# Nanobody substitutions against a Blastopirellula DUF4259 protein

The target is a DUF4259 domain-containing protein from Blastopirellula.

Target sequence: MGTFGTGVFDNDGALDFVCEMVSQLTDKINTCFEDGSADLEEEGDAVLLPAVAVISLLAKNCHAAPPDLEVIYSWRERFLAIYDQQIDDLDPEPAYKAERRQVVEATFEDLVTLAKMFAEE

Starting nanobody, numbered sequentially along the chain: QVQLAETGGGLVQPGGARTLSCAASESMDNIQRMGWYRQAPGKPRELVAEINRRGRTLYGDSLKGRFTISRDNAANTVNLQMNNLAPEDTALYYCNADVKRDGRYKVYWGQGTQVTVSS

Structure prediction before any mutation:
Amino acid sequence: MGTFGTGVFDNDGALDFVCEMVSQLTDKINTCFEDGSADLEEEGDAVLLPAVAVISLLAKNCHAAPPDLEVIYSWRERFLAIYDQQIDDLDPEPAYKAERRQVVEATFEDLVTLAKMFAEE
Amino acid sequence: QVQLAETGGGLVQPGGARTLSCAASESMDNIQRMGWYRQAPGKPRELVAEINRRGRTLYGDSLKGRFTISRDNAANTVNLQMNNLAPEDTALYYCNADVKRDGRYKVYWGQGTQVTVSS
Repeated sequence: MGTFGTGVFDNDGALDFVCEMVSQLTDKINTCFEDGSADLEEEGDAVLLPAVAVISLLAKNCHAAPPDLEVIYSWRERFLAIYDQQIDDLDPEPAYKAERRQVVEATFEDLVTLAKMFAEE
Repeated sequence: QVQLAETGGGLVQPGGARTLSCAASESMDNIQRMGWYRQAPGKPRELVAEINRRGRTLYGDSLKGRFTISRDNAANTVNLQMNNLAPEDTALYYCNADVKRDGRYKVYWGQGTQVTVSS
């Protein structure tokens, strides 16, 4: 078992553990798209976006490699398309609609930024 | 490695129709999702349409029901029927696919096929 520092995640065992968590979250996100749970009216809306955010926390704070950049780009385009096509069916307050869209964009952009940093090395 | 080959691009008059086809080198049963994206010069790449293994589709917001994606499992292709084309639809159209193998997801892209709608 390789150890390369004193931090909680500064060893290969801890990295394997958090990478498995990233894999499980990735599967959950993709399942949401596959089975329709990504729709804003479904419970998966509350799962998909938080799962993306948790992957970012694991990458940023636990040294877990995020998914490939192209996977994240695909998620962003697909979820924004869902959001833009469905949000008005929920009759939202205009301020909420604009603010929530910005949160969605930022959530994916945070993960994109982290994935680019990991891809550099 | 999955290879994707787009066909069907070319020059089209406004109001015209065109069908793009994407052939995959791997069985459609092993592909989680296939889709079409497009990119016009100076603009970001945007989703046009996608279809997953269960036949569930998703369309880009700006298409106004003019485009239809379908899959042909016998031909191992995904097709994009484009109707009532306008100059704004001029772009390089890319096929892509999501594949899960050995617990990992990967995205593969075709080389793209140009659709040009004359003004």

All structures and outcomes here are computed: a score of the predicted interface judges each variant, and nothing is measured.

## CDR2 and its neighbours

The first variant combines R53K and L58N in the binder's CDR2. R53 only grazes target E34, while L58 rests against target R78, A81 and I82. The variant is predicted to bind much more weakly, so the starting sequence remains the working design. No reliable binding pose emerges. Lysine keeps the charge at 53, so the likelier cause is polar asparagine on a largely nonpolar patch.

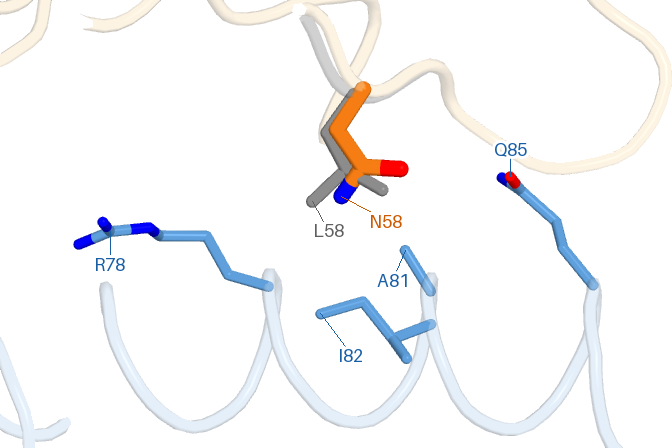
L58N overlaid on the earlier pose near target R78, A81, I82 and Q85, with the old side chain gray, the new one orange and target residues blue. The close-ups each come from a single predicted structure, whose polar contacts are dashed; some don't hold up in repeat predictions, and the text doesn't count them.

Next come N52A and K100P. N52 hydrogen bonds to the backbone of target E34, and K100, in CDR3, forms a salt bridge with target D27. By the score this pair is far inferior, and it is dropped. The model cannot place the nanobody with confidence. Neither new side chain can make the old polar contact, and proline may also distort CDR3.

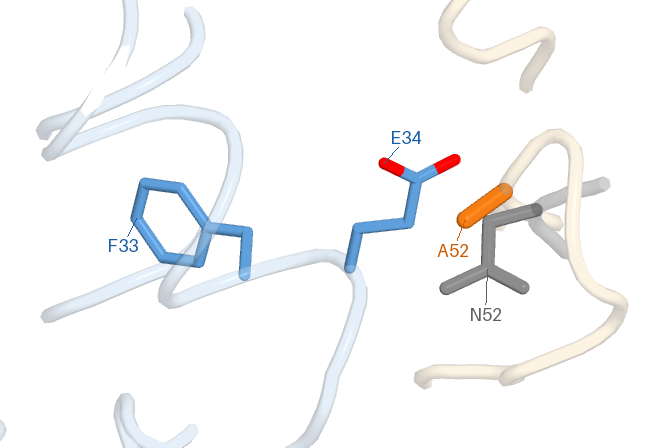
N52A beside target F33 and E34.

R33H and E50A change two binder residues that lie against target R78: R33 in CDR1 shares its positive charge, while E50 forms a salt bridge with it. Predicted binding is weaker, and the working design stays. With the pose uncertain, one can only infer that losing the salt bridge outweighs any relief from repulsion.

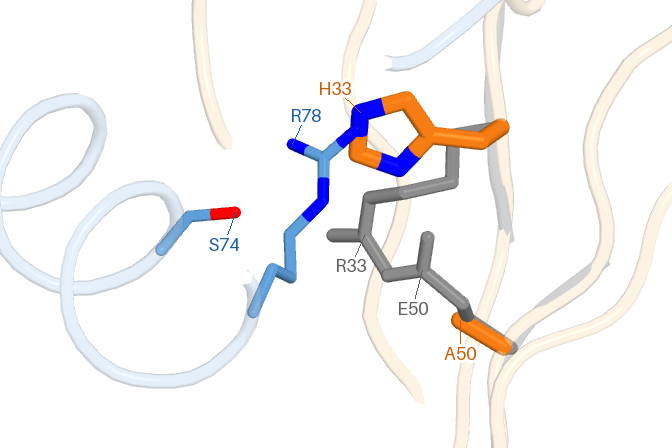
R33H and E50A overlaid on the earlier pose, with target S74 and R78.

## CDR3 and the acid at position 50

Y105Q and V107H both fall in CDR3. Y105 lies across target T26, D27 and N30 and hydrogen bonds to D27, while V107 sits against target E70 and V71. This variant is predicted to bind far more weakly and is discarded. It has no dependable pose. Glutamine lacks the ring's broad surface, and histidine may fit poorly in the space a compact valine fills.

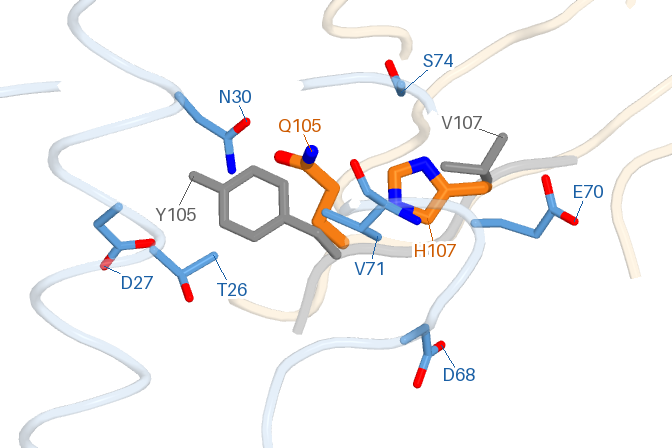
Y105Q and V107H overlaid on the earlier pose, with target T26, D27, N30, E70 and V71.

E50D shortens the acid paired with target R78, and Y105S removes the ring lying on target T26, D27 and N30. The result is far inferior by the score, and neither is kept. Again no pose is convincing. Aspartate keeps the charge but may lack the reach, and serine covers little of the helix, so either could be responsible.

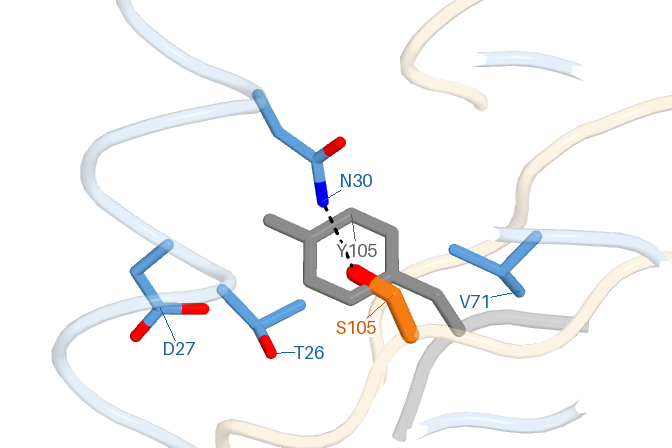
Y105S with target T26, D27, N30 and V71.

## CDR2 at the end of a target helix

N52T replaces the asparagine bonded to the backbone of target E34. It comes with Y59F, at a residue whose own backbone hydrogen bonds to target Q85. The variant is predicted to bind more tightly and becomes the working design.

T52 now packs against E34, and F59 keeps the backbone bond, which needs no tyrosine hydroxyl. Binder D61 gains a hydrogen bond to target Q85, though it also nears the like charge of target D84, and binder R54 leaves target D35. Threonine's branched shape may suit this spot, but the two substitutions cannot be separated.

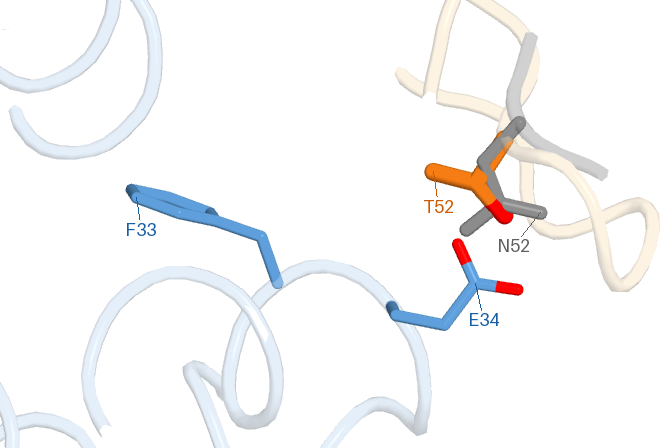
N52T beside target F33 and E34.

R56L is then paired with V107H. R56 touches G36 in a target loop and forms a salt bridge with target D39; V107 contacts target E70 and V71. The score rates this variant far inferior, so it is set aside. No trustworthy pose is found. V107H has now appeared in two large losses, which casts suspicion on it without clearing leucine.

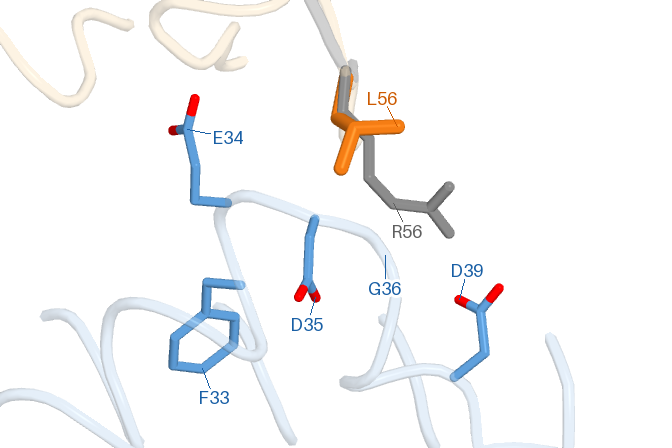
R56L overlaid on the earlier pose, with target E34, D35, G36 and D39.

The same positions next take R56H and V107R, again replacing the contacts with target G36 and D39 and with target E70 and V71. Binding is predicted to be much weaker, and the working design holds. The pose is unresolved. Arginine beside E70 looks attractive on charge alone, but its length may be a poor substitute for valine's close fit.

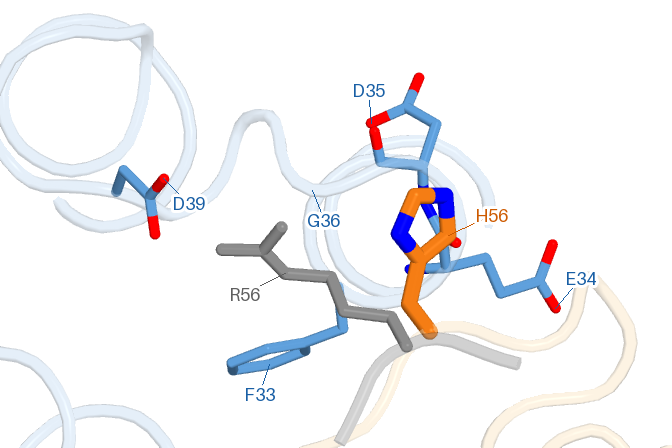
R56H with target E34, D35, G36 and D39.

E50S and L58T alter two binder residues touching target R78: the salt-bridging glutamate, and the leucine that also reaches target A81 and I82. The pair is far inferior by the score and is not retained. The model settles on no clear arrangement. Two small hydroxyl side chains probably offer R78 neither a countercharge nor enough nonpolar cover.

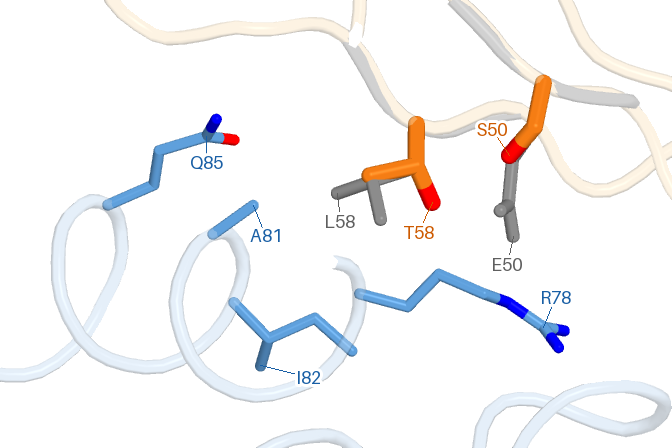
L58T and E50S overlaid on the earlier pose, with target R78, A81, I82 and Q85.

## Around target E34 and the adjoining surfaces

Q32N shortens a CDR1 residue that only brushes target E34. Alongside it, R54K changes a residue that packs against E34 and makes a backbone hydrogen bond with it. Tighter binding is predicted, and both substitutions join the working design.

N32 hydrogen bonds to E34, and K54 touches target E34 and D35. Binder T52 gains a hydrogen bond to the E34 backbone, binder R53 forms a salt bridge with E34, and binder R104 bonds to the backbone of target P66. The gain plausibly reflects a better arrangement of several partners around one glutamate.

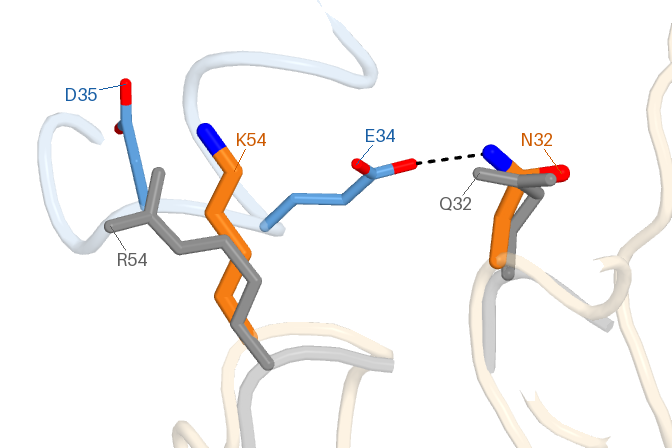
R54K and Q32N with target E34 and D35.

L58D puts an acid in place of the leucine on target R78, A81 and I82, while G103A adds a methyl group where CDR3 skims target S23. This variant is predicted to bind much more weakly and is rejected. It lacks a credible pose. Even beside an arginine, a nonpolar patch may be a costly place for a carboxylate, and losing glycine could also strain the loop.

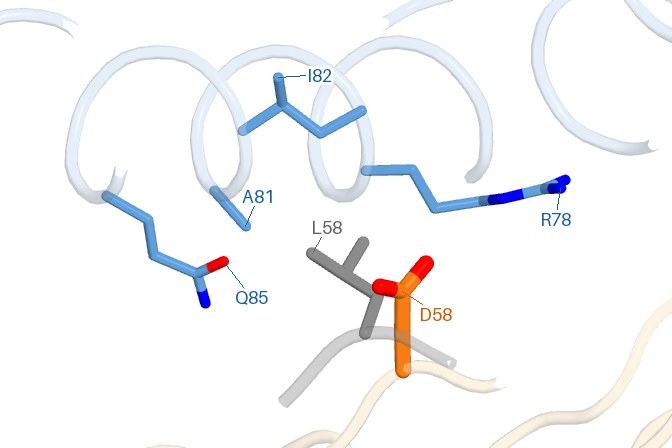
L58D with target R78, A81, I82 and Q85.

R56Y and V107Y introduce two rings, replacing the arginine on target G36 and D39 and the valine on target E70 and V71. By the score the variant is inferior, leaving the working design unchanged.

Y56 keeps the G36 contact without the salt bridge. Y107 keeps valine's contacts and adds packing and a hydrogen bond with target S74. Elsewhere, binder N32 loses its bond to target E34, binder Y37 leaves target E77, and binder D98 loses its salt bridge to target R78. The added bulk may shift the nanobody, buying a local contact at the expense of several others.

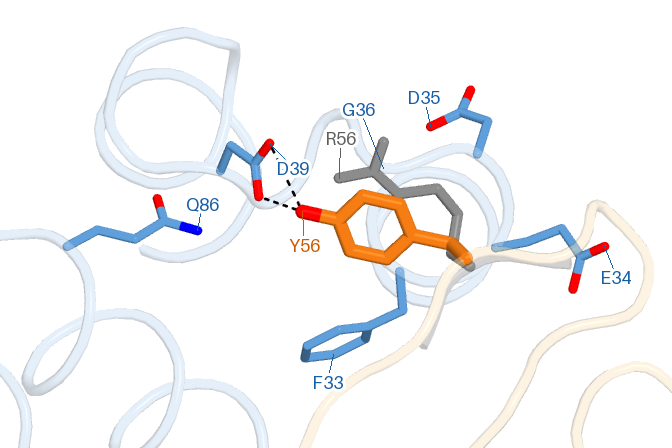
R56Y with target E34, D35, G36, D39 and Q86.

N32R replaces the asparagine bonded to target E34, and R56L again removes the arginine that meets target G36 and D39. Predicted binding is far weaker, so neither is adopted. No firm pose results. Arginine may be too long for the space beside E34, although leucine, now part of two large losses, is also suspect.

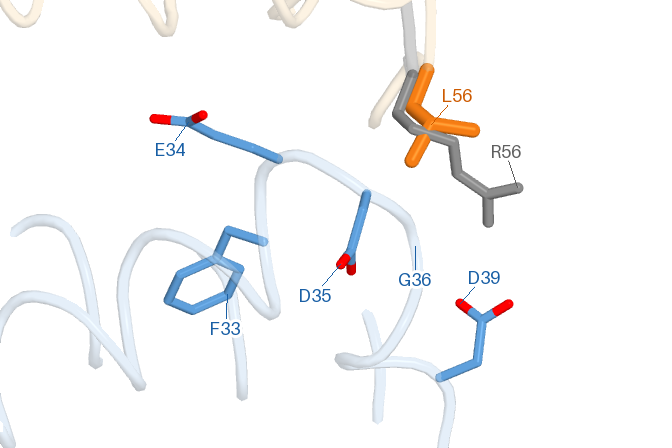
R56L overlaid on the earlier pose, with target F33, E34, D35, G36 and D39.

M28L changes a CDR1 residue with no consistent target contact, and R56V changes the same arginine on target G36 and D39. This pair is superior by the score and is carried forward.

L28 also makes no lasting contact, whereas V56 nestles against target E34, D35 and G36. Binder R104 loses its bond to target P66. The D39 salt bridge is evidently dispensable in the model, and a short branched side chain may fit this turn better than leucine or a ring. An indirect contribution from L28 remains possible.

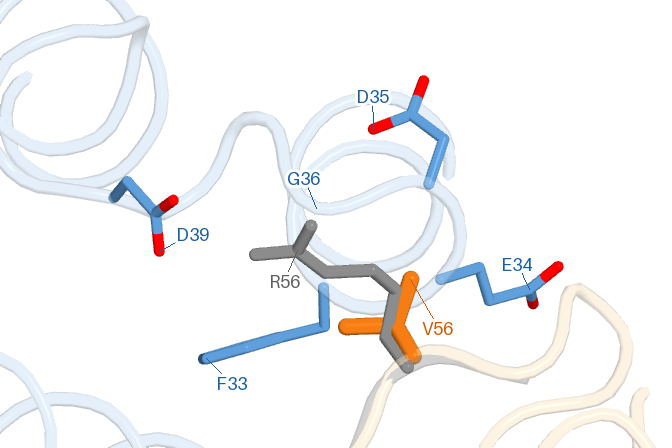
R56V with target E34, D35, G36 and D39.

## The surface around target R78

F59Y restores tyrosine at the residue whose backbone bonds to target Q85, and D98L replaces a CDR3 aspartate that forms a salt bridge with target R78. The variant is predicted to bind far more weakly and is abandoned.

Y59 keeps the backbone bond, but L98 only grazes target N30 and V71. Binder R33 gains a hydrogen bond to target S74 and binder R53 packs on target E34, while binder N32 and V56 lose their packing there. Because the starting design accommodates Y59, the missing salt bridge is the likelier cause.

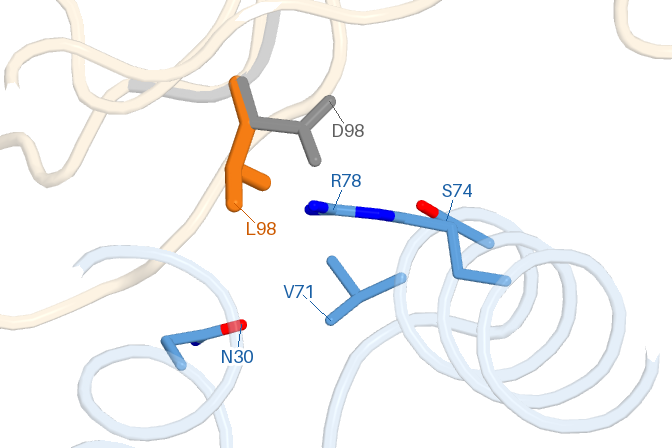
D98L with target N30, V71, S74 and R78.

R33A and R53I remove two binder arginines, one pressed against the like charge of target R78 and the other in a salt bridge with target E34. The variant is predicted to bind more tightly, and it becomes the working design.

A33 and I53 make only faint contact with R78 and E34, respectively. Binder D98 gains a hydrogen bond to target S74 and binder Y105 reaches target V71, while framework L47 loses its contacts with target E77. Relief of repulsion at R78 is a plausible explanation, though this pair does not isolate it.

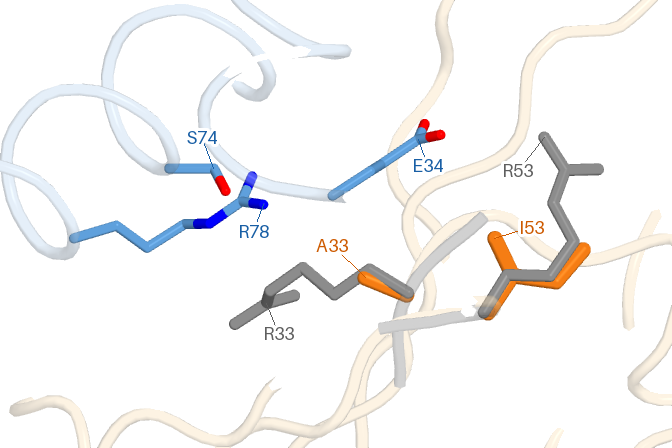
R33A and R53I with target E34, S74 and R78.

D98S and V107A shrink two CDR3 side chains. D98 engages target S74 and R78, and V107 covers target E70 and V71. The score finds this variant far inferior, and the working design stands.

S98 has no stable contact, A107 scarcely reaches E70, and binder Y105 loses target V71. Binder L47 regains target E77, which apparently cannot make up for the lost charge pairing and packing.

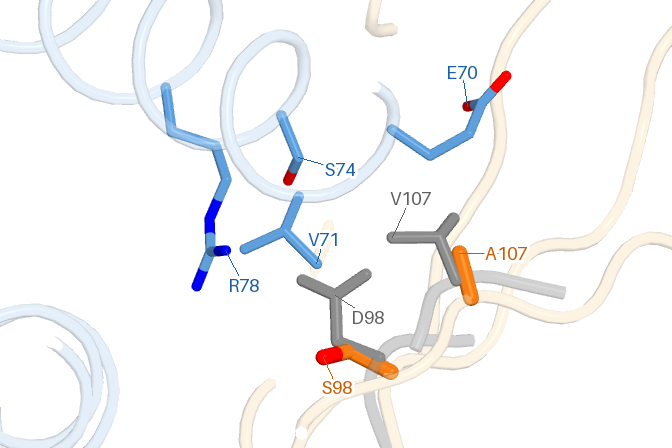
V107A and D98S with target E70, V71, S74 and R78.

A33F enlarges the binder residue that just reaches target R78, and L58I reshapes the leucine on target R78 and I82. Predicted binding is essentially unchanged, so the substitutions are not taken up.

The new phenylalanine packs against target N30, F33, E34 and R78, and I58 touches target F33 and R78. Binder L47 regains target E77 and binder I53 packs on target E34. However, binder E50 loses its packing on R78, binder D98 its bond to target S74, and binder Y105 its contact with target V71. Gains and losses appear to cancel.

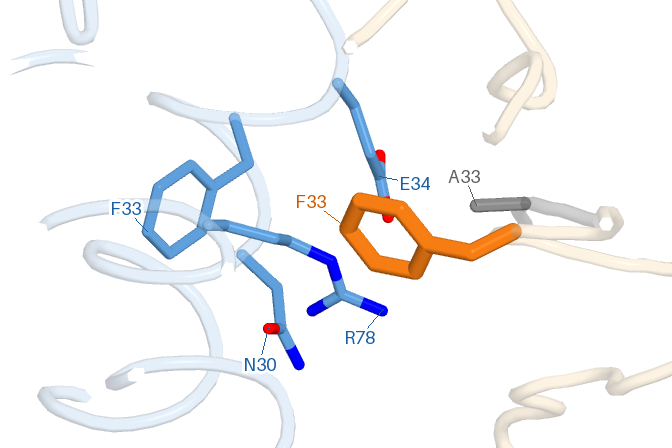
Binder A33F with target N30, F33, E34 and R78.

## The resulting interface

The best design carries M28L, Q32N, R33A, N52T, R53I, R54K, R56V and Y59F. It has a confidently modelled interface and is predicted to bind much more tightly than the starting nanobody.

Final sequence: QVQLAETGGGLVQPGGARTLSCAASESLDNINAMGWYRQAPGKPRELVAEITIKGVTLFGDSLKGRFTISRDNAANTVNLQMNNLAPEDTALYYCNADVKRDGRYKVYWGQGTQVTVSS

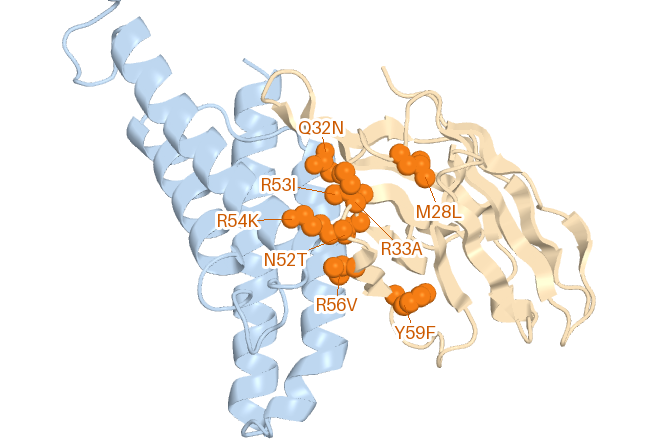
The whole final complex, with the target pale blue, the binder pale orange and side chains that differ from the start as orange spheres.

Since every variant changes two residues, preferences at single positions are inferences. Around target R78, the predictions favor acids at binder 50 and 98, an uncharged residue at 33, and leucine or possibly isoleucine at 58. Around target E34 and the following turn, they favor compact hydrogen-bonding side chains at binder 32 and 52, lysine at 54 and valine at 56.

In CDR3, they favor tyrosine at 105 across target T26, D27 and N30, and valine at 107 against target E70 and V71. Binder K100 and K106 supply positive partners for target D27 and D68, while the framework adds Y37 on target E77 and W109 bonded to target E70. The backbone of binder 59 and residue D61 hold target Q85.

The predictions argue against shortening or neutralizing the acid at 50, removing the acid at 98, placing polar residues at 58, losing the ring at 105, or making 107 much larger or smaller. A salt bridge at 53 or 56 is not worth preserving for its own sake, and extra bulk offers no predicted benefit when it displaces contacts elsewhere.